# Side-chain substitutions in a minibinder for an MmcQ/YjbR protein

The target was an MmcQ/YjbR family DNA-binding protein from Hamadaea.

Target sequence: MSDAQTARRLGLELPEAEDHSSAGFVQLRVRGKQFAWTFLDRAEPSGPREPEINVLAIRCTAADKQALLASDAEKFFTTDHYRGFPAILVRLAKVDDDELRELLIEGWRCQVPKKLAKEFDARHGA

Starting binder sequence: SKELEEARKVFKEIFEIAKEIRKILEKAGFKTPLADNALDRFEYAINNADSIAKIEKQFIDVLEVIEDYLKQ

Backbone model:
């Protein structure tokens, strides 16, 4: 079982990660690009969106999004707003910290130059 | 406070303008979930934050997200 504070901590371990989080809303960037952020949803049609603190959007490739959605609908979902957008919605209470770490690494990887990703892999592959 | 309530009124006007910018991005062919999320956080802060500074922070975030689209 994971949560938003764990997601923030794990994401900030990644090279050059920047914390833009506020008031319980997670927002993580690298080189100015978001790779993880808190999902907001509406309680009522047409009403204001409310934060879903335990649902995190994480940047991903389109291929990974399809694989994640097919793998476990209790953990991963999408919405009409996110259809065709390269991010997966993650129910944090349904994933463990190791799964969350891997998801965050892949989101970060989407946003960094290949050189930085290779340097990271070399340091953590040794 | 009176200053906070006056600020909320001004930010509500600004929020309506930001929604029009988002519509322009959609018409230009951009996929806008990041803009939608930023607008939703801004709206939430306008309605719920206990300080002007917290509302301003979310407005600045909207501007940063718009800038990100321009860098694409």
């Amino acid at each position: 079982m994971s949560d938003a504070q764990t997601a923030r901590r794990l994401g900030l371990e990644l090279p050059e990660a920047e914390d833009h989080s506020s008031a319980g809303f997670v927002q993580l960037r690298v080189r100015g690009k978001q790779f993880a952020w808190t999902f907001l949803d509406r309680a009522e049609p047409s009403g204001p969106r409310e934060p879903e603190i335990n649902v995190l959007a994480i940047r991903c490739t389109a291929a990974d999004k399809q694989a994640l959605l097919a793998s476990d609908a209790e953990k991963f979902f999408t919405t009409d707003h996110y259809r065709g957008f390269p991010a997966i919605l993650v129910r944090l209470a349904k994933v463990d910290d190791d799964e969350l770490r891997e998801l965050l690494i892949e989101g970060w990887r989407c946003q960094v130059p290949k050189k930085l990703a290779k340097e990271f892999d070399a340091r953590h592959g040794a | 406070s009176k200053e906070l309530e006056e600020a909320r009124k001004v930010f509500k006007e600004i929020f309506e303008i930001a929604k029009e910018i988002r519509k322009i991005l959609e018409k230009a062919g951009f996929k806008t979930p990041l803009a939608d999320n930023a607008l939703d956080r801004f709206e939430y802060a306008i309605n719920n934050a206990d300080s002007i500074a917290k509302i301003e922070k979310q407005f600045i975030d909207v501007l940063e997200v718009i800038e990100d689209y321009l860098k694409q």

All structures and binding changes described here were predicted by computer, and none was measured in the laboratory.

## Round 1: P to F at position 33

The binder's P33 lay in helix 2 and had no contacts that could be assigned, since the starting design could not be placed reliably on the target. Once F was introduced, the design became a much tighter predicted binder and was carried forward as the current lead.

F33 packed against the target's H81, Y82 and F85. Its ring probably gave this aromatic cluster a well-matched nonpolar partner, and removing proline may also have steadied the helix.

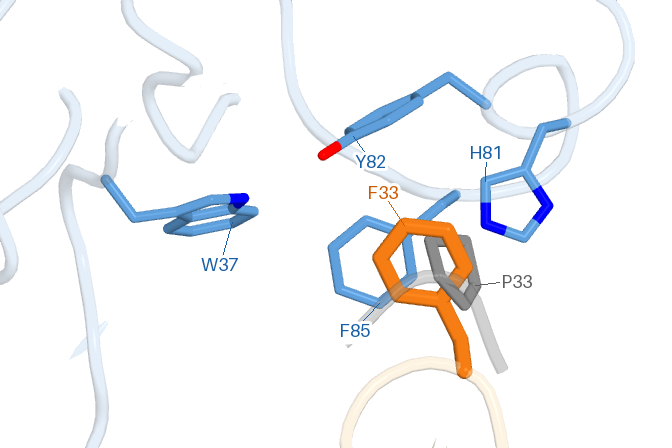
P to F at binder position 33, with the old side chain in gray, the new one in orange and target residues W37, H81, Y82 and F85 in blue. The close-ups each come from a single predicted structure, whose polar contacts are dashed; the text follows the consensus of the predictions, so the two can differ.

## Round 2: Y to H at position 44

The binder's Y44, in helix 2, rested against the target's F25, E50 and P51. Swapped into the current lead, H severely impaired predicted binding and was not kept.

The binder no longer had a dependable placement. Histidine is smaller and more polar than tyrosine, and probably covered the target's phenylalanine and proline rings less well.

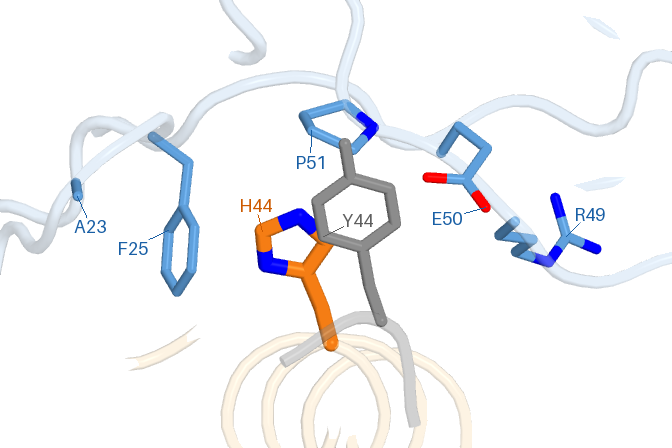
Y to H at binder position 44, with target residues A23, F25, R49, E50 and P51.

## Round 3: L to W at position 34

In helix 2, the binder's L34 packed against the target's Q34 and F85. The prediction was that W greatly weakened binding, so leucine stayed.

W34 reached the target's W37, R59, F85 and P86, but the binder's F33 lost its packing with target H81 and Y82. The bulky indole apparently gained its contacts at the expense of a more valuable fit next door.

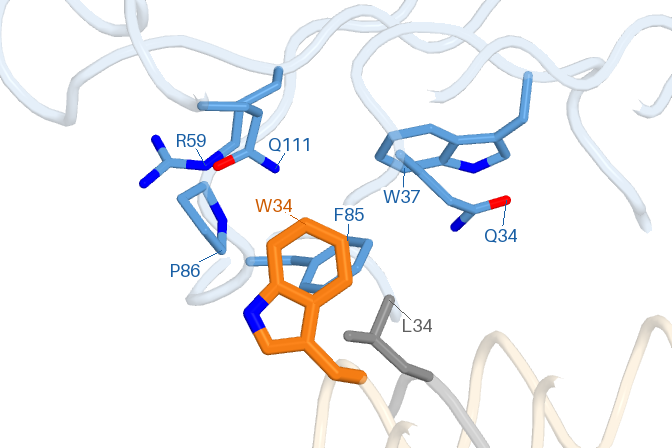
L to W at binder position 34, with target residues Q34, W37, R59, F85, P86 and Q111.

## Round 4: K to R at position 54

The binder's K54, in helix 3, only grazed the target's A23. With R introduced, the design was predicted to be neither a tighter nor a weaker binder, and the current lead stood.

R54 made the same marginal contact, while the binder's R41 came near the like-charged target R29. Exchanging long, positive side chains at the rim probably changed little that mattered.

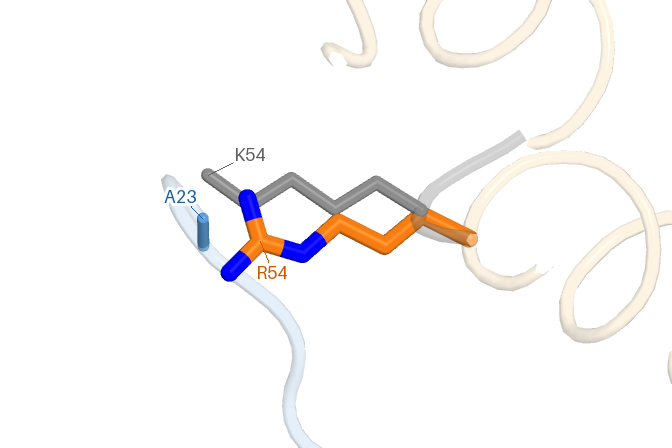
K to R at binder position 54, with target residue A23.

## Round 5: Q to A at position 58

The binder's Q58, in helix 3, formed a hydrogen bond to the target's S22. Placed in the current lead, A impaired predicted binding and was dropped.

A58 made no lasting contact, and the binder's D61 also lost its hydrogen bond to target Q27. Alanine was probably too short to support this edge of the interface, though the loss could not be pinned on one bond.

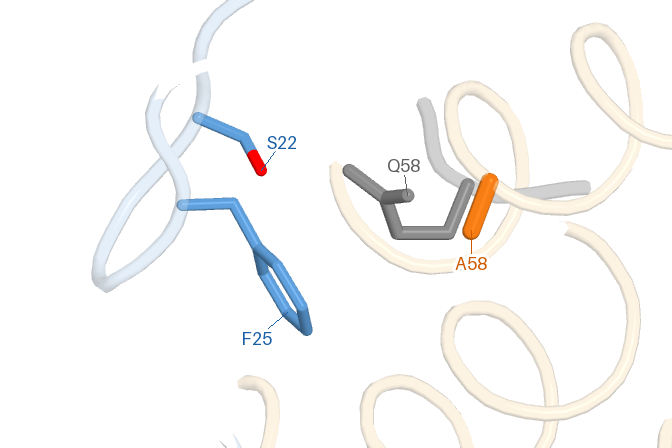
Q to A at binder position 58, with target residues S22 and F25.

## Round 6: K to M at position 57

From helix 3, the binder's K57 hydrogen-bonded to the backbone of target S21 and packed against target S22. The expectation from modelling was that M left binding essentially unchanged, and it was not adopted.

M57 only brushed the target's H20, S21 and S22. The binder's Q58 gave up its hydrogen bond to target S22 and packed on target F25 instead. Neither hydrogen bond seemed essential when other packing was available.

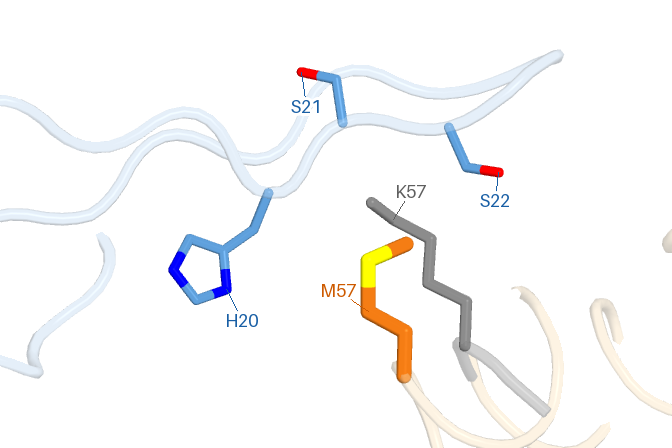
K to M at binder position 57, with target residues H20, S21 and S22.

## Round 7: N to Y at position 37

The binder's N37, in helix 2, made a hydrogen bond to the target's Q34. Once Y was introduced, the design became a far weaker predicted binder and was set aside.

Y37 packed on the target's W37, H81, Y82 and F85, but the binder shifted and its F33 lost contact with target H81 and Y82. The new ring seemed to compete with F33 for the same aromatic cluster.

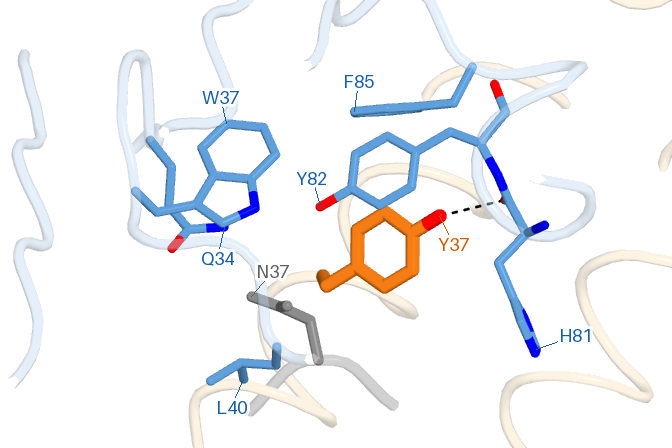
N to Y at binder position 37, with target residues Q34, W37, L40, H81, Y82 and F85.

## Round 8: L to E at position 34

The binder's L34 lay against the target's Q34 and F85. Swapped into the current lead, E reduced predicted binding and was not retained.

E34 still touched target F85, but the hydrogen bond from binder N37 to target Q34 disappeared, as did the salt bridge from binder E64 to target R29. A carboxylate probably suited this aromatic neighbor poorly. Together with round 3, this suggested a site for a medium-sized nonpolar residue.

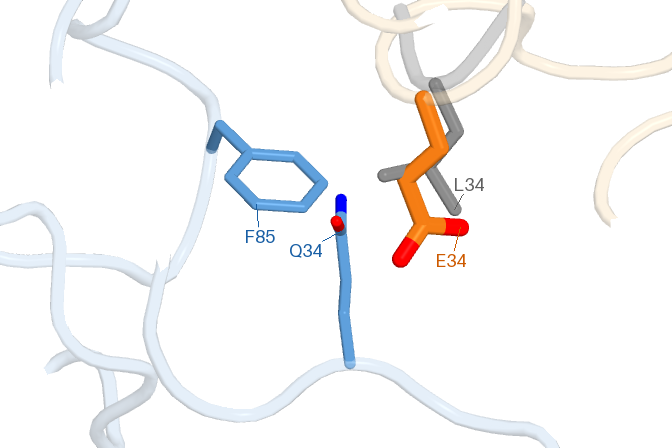
L to E at binder position 34, with target residues Q34 and F85.

## Round 9: F to Y at position 33

The binder's F33 sat against the target's H81, Y82 and F85. The prediction was that Y sharply weakened binding, and phenylalanine remained.

No trustworthy arrangement of the complex emerged. Tyrosine adds only a hydroxyl group, so the site may have lacked room for it or a partner to replace the water it would shed.

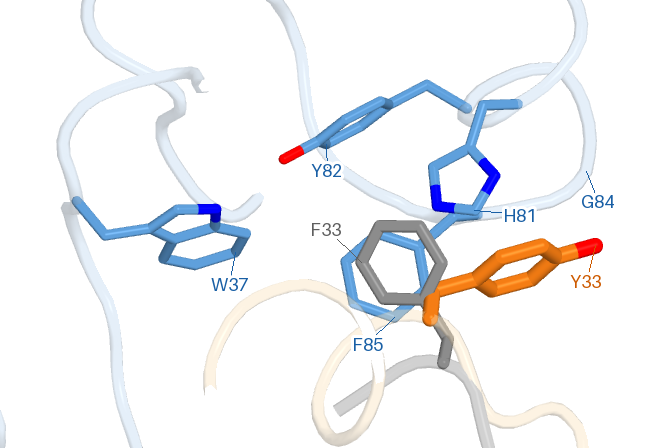
F to Y at binder position 33, with target residues W37, H81, Y82, G84 and F85.

## Round 10: N to D at position 47

The binder's N47, in helix 2, had no persistent contact with the target. With D introduced, the design became a much weaker predicted binder and was discarded.

D47 made no steady contact either, yet the binder shifted and its Y44 came away from target F25 and E50. The added negative charge may have acted indirectly, but the contacts did not explain the shift.

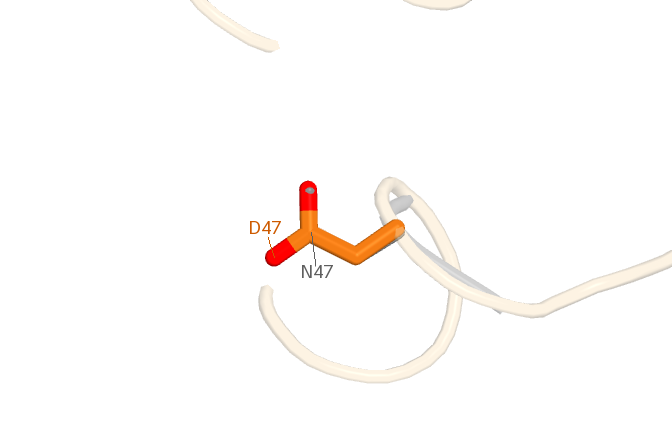
N to D at binder position 47, with the old binder laid onto the new pose and no target residue close enough to draw.

## Round 11: E to K at position 16

The binder's E16, in helix 1, did not steadily touch the target. Swapped into the current lead, K did not appreciably alter predicted binding and was not taken forward.

K16 likewise stayed clear of the target, which probably explained why charge reversal was tolerated. The binder's L34 and N37 lost their contacts with target Q34 at no evident cost.

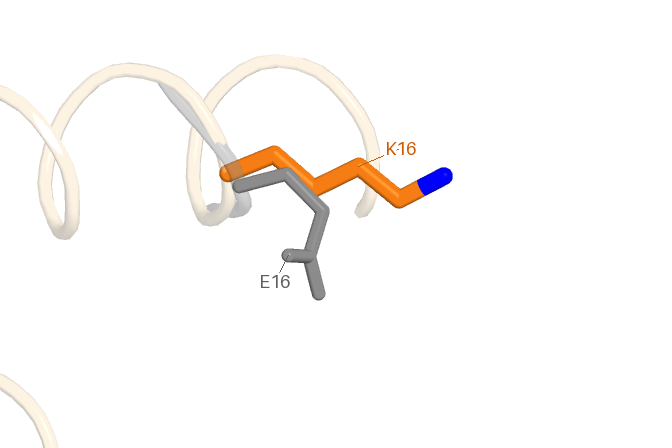
E to K at binder position 16, with no target residue close enough to draw.

## Round 12: K to E at position 57

The binder's K57 engaged the target's loop at S21 and S22. The modelled result was that E weakened binding, so lysine stayed.

E57 merely grazed target H20, and the binder's Q58 and D61 lost their hydrogen bonds to target S22 and Q27, respectively. Since neutral methionine had been tolerated, the likely problem was the added negative charge, perhaps because the loop also carried the target's D19.

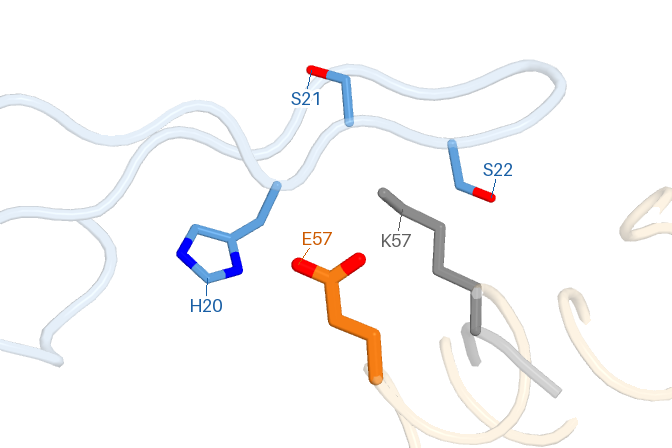
K to E at binder position 57, with target residues H20, S21 and S22.

## Round 13: N to K at position 37

The binder's N37 offered its short amide to the target's Q34. Once K was introduced, the design became a far weaker predicted binder and was not kept.

Its position on the target became uncertain, leaving no contacts to interpret. As with tyrosine, a larger side chain may have fitted poorly here, and lysine also brought a charge that would be costly to bury.

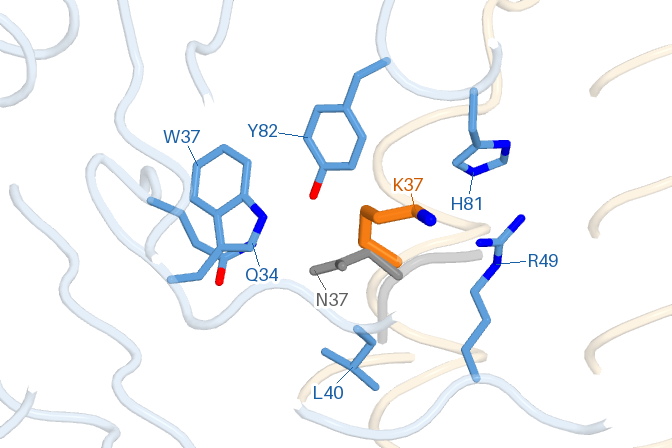
N to K at binder position 37, with target residues Q34, W37, L40, R49, H81 and Y82.

## Round 14: R to L at position 41

The binder's R41, in helix 2, packed against the target's F25. Placed in the current lead, L greatly impaired predicted binding, and arginine was retained.

The binder adopted a different pose, with L41 against the target's H81 and F85. Leucine may have lacked the reach and flat, polar tip that held the original arrangement, and favored another nonpolar patch.

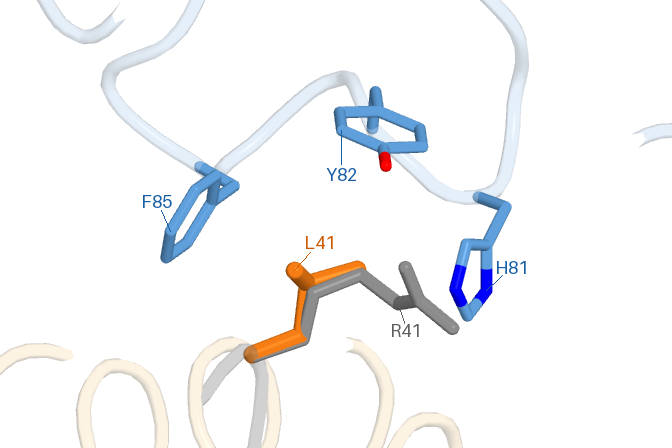
R to L at binder position 41, with the old binder laid onto the new pose and target residues H81, Y82 and F85.

## Round 15: D to P at position 68

The binder's D68, late in helix 3, lightly touched the target's R29 and G32. The prediction was that P weakened binding drastically, and it was dropped.

The binder docked differently, and P68 had no stable target contact. Proline lacks the backbone NH needed for helical hydrogen bonding, so distortion of the helix was a likelier cause than the loss of such faint contacts.

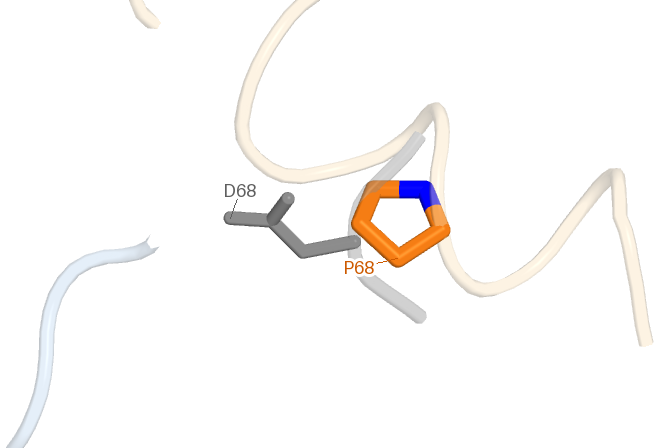
D to P at binder position 68, with the old binder laid onto the new pose and no target residue close enough to draw.

## Round 16: D to N at position 68

The binder's D68 lay at the fringe of the target's R29 and G32. With N introduced, the design was predicted to bind about as tightly as before, and the current lead stood.

N68 formed a hydrogen bond to the backbone of target G32, probably too exposed to add much. The negative charge thus seemed dispensable, which supported a backbone explanation for the proline result.

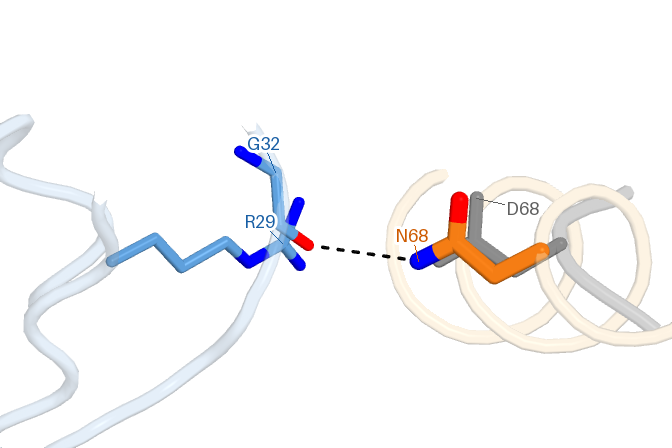
D to N at binder position 68, with target residues R29 and G32.

## Round 17: D to L at position 61

The binder's D61, in helix 3, made a hydrogen bond to the target's Q27 and a salt bridge with its R29. Swapped into the current lead, L boosted predicted binding, and this design became the new lead.

L61 packed against the target's H20 and R29. The binder's R41 gained packing on target Q27 and a hydrogen bond to target Q34, and its K57 settled against target H20, although some other contacts lapsed. Nonpolar packing probably outweighed aspartate's polar bonds, which came at the price of shedding water.

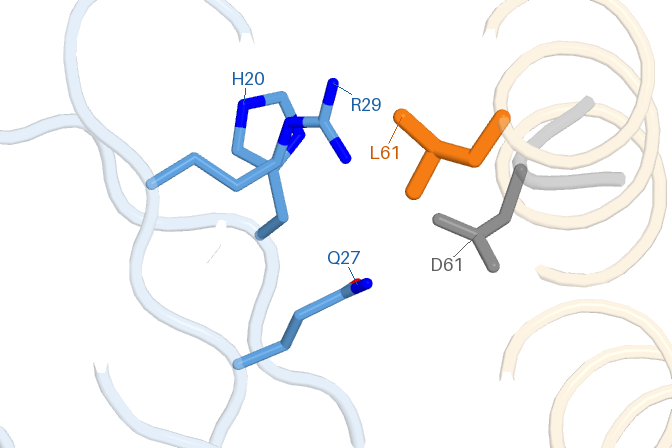
D to L at binder position 61, with target residues H20, Q27 and R29.

## Round 18: N to E at position 37

In the current lead, now carrying L61, the binder's N37 still hydrogen-bonded to the target's Q34. The prediction was that E weakened binding, and asparagine stayed.

E37 formed hydrogen bonds to the target's H81 and Y82 instead, which apparently did not repay placing a charge beside the aromatic cluster. Every replacement tried here was larger than asparagine, suggesting that a compact side chain fitted best.

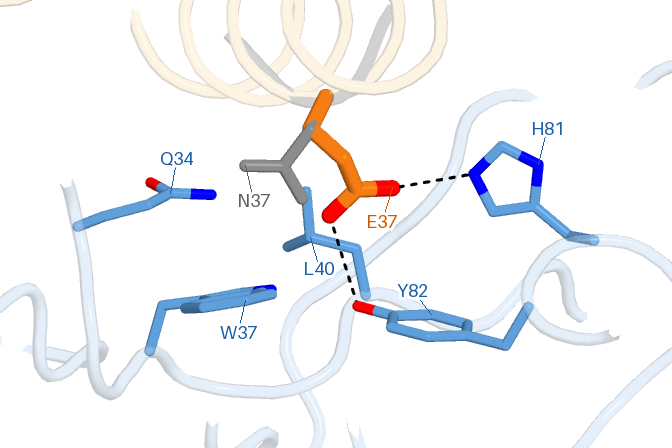
N to E at binder position 37, with target residues Q34, W37, L40, H81 and Y82.

## Round 19: R to N at position 41

The binder's R41 now packed on the target's F25 and Q27 and hydrogen-bonded to its Q34. Once N was introduced, the design became a much weaker predicted binder and was not kept.

The complex could no longer be modelled with confidence. Asparagine, like leucine, was probably too short to span these target residues, and polarity alone did not replace arginine.

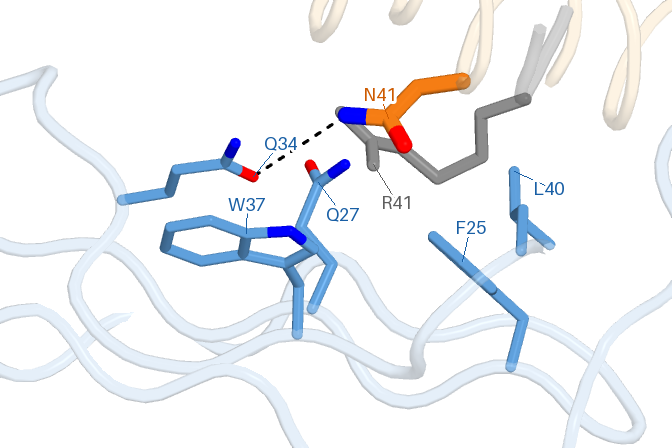
R to N at binder position 41, with target residues F25, Q27, Q34, W37 and L40.

## The final design and what the target favored

The best design combined P to F at position 33 with D to L at position 61. It had a confidently modelled interface and was predicted to bind far better than the start.

Final binder sequence: SKELEEARKVFKEIFEIAKEIRKILEKAGFKTFLADNALDRFEYAINNADSIAKIEKQFILVLEVIEDYLKQ

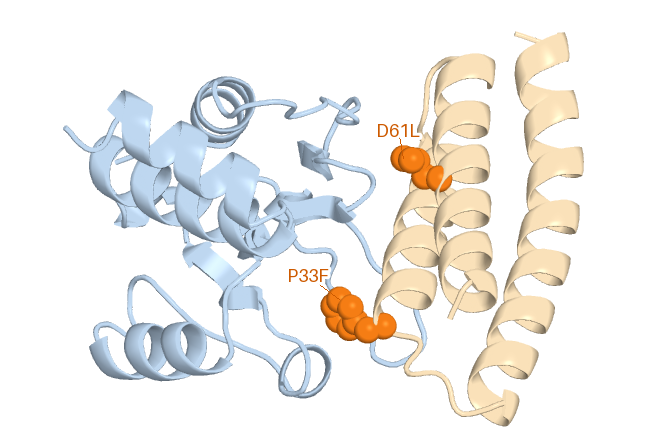
The whole final complex, with the target in pale blue, the binder in pale orange and the side chains that differ from the start as orange spheres.

On binder helix 2, the predictions favored phenylalanine at 33 against the target's H81, Y82 and F85, with a medium-sized nonpolar residue at 34 beside target F85. They favored a compact, neutral amide at 37 facing target Q34, arginine at 41 spanning target F25, Q27 and Q34, and tyrosine at 44 over target F25 and P51.

On helix 3, they favored leucine over aspartate at 61, against the target's H20 and R29. Lysine or methionine served at 57, and glutamine, finally resting on target F25, was preferred to alanine at 58. Salt bridges from binder D40 to target R49 and from binder E64 to target R29 completed the interface, although neither binder residue was varied.

The predictions argued against a hydroxyl on the ring at binder position 33, extra bulk at 34 or 37, smaller side chains at 41, 44 or 58, negative charge at 34, 37, 47 or 57, and proline at 68. Above all, they disfavored new contacts that pulled the binder's F33 away from the target's aromatic cluster.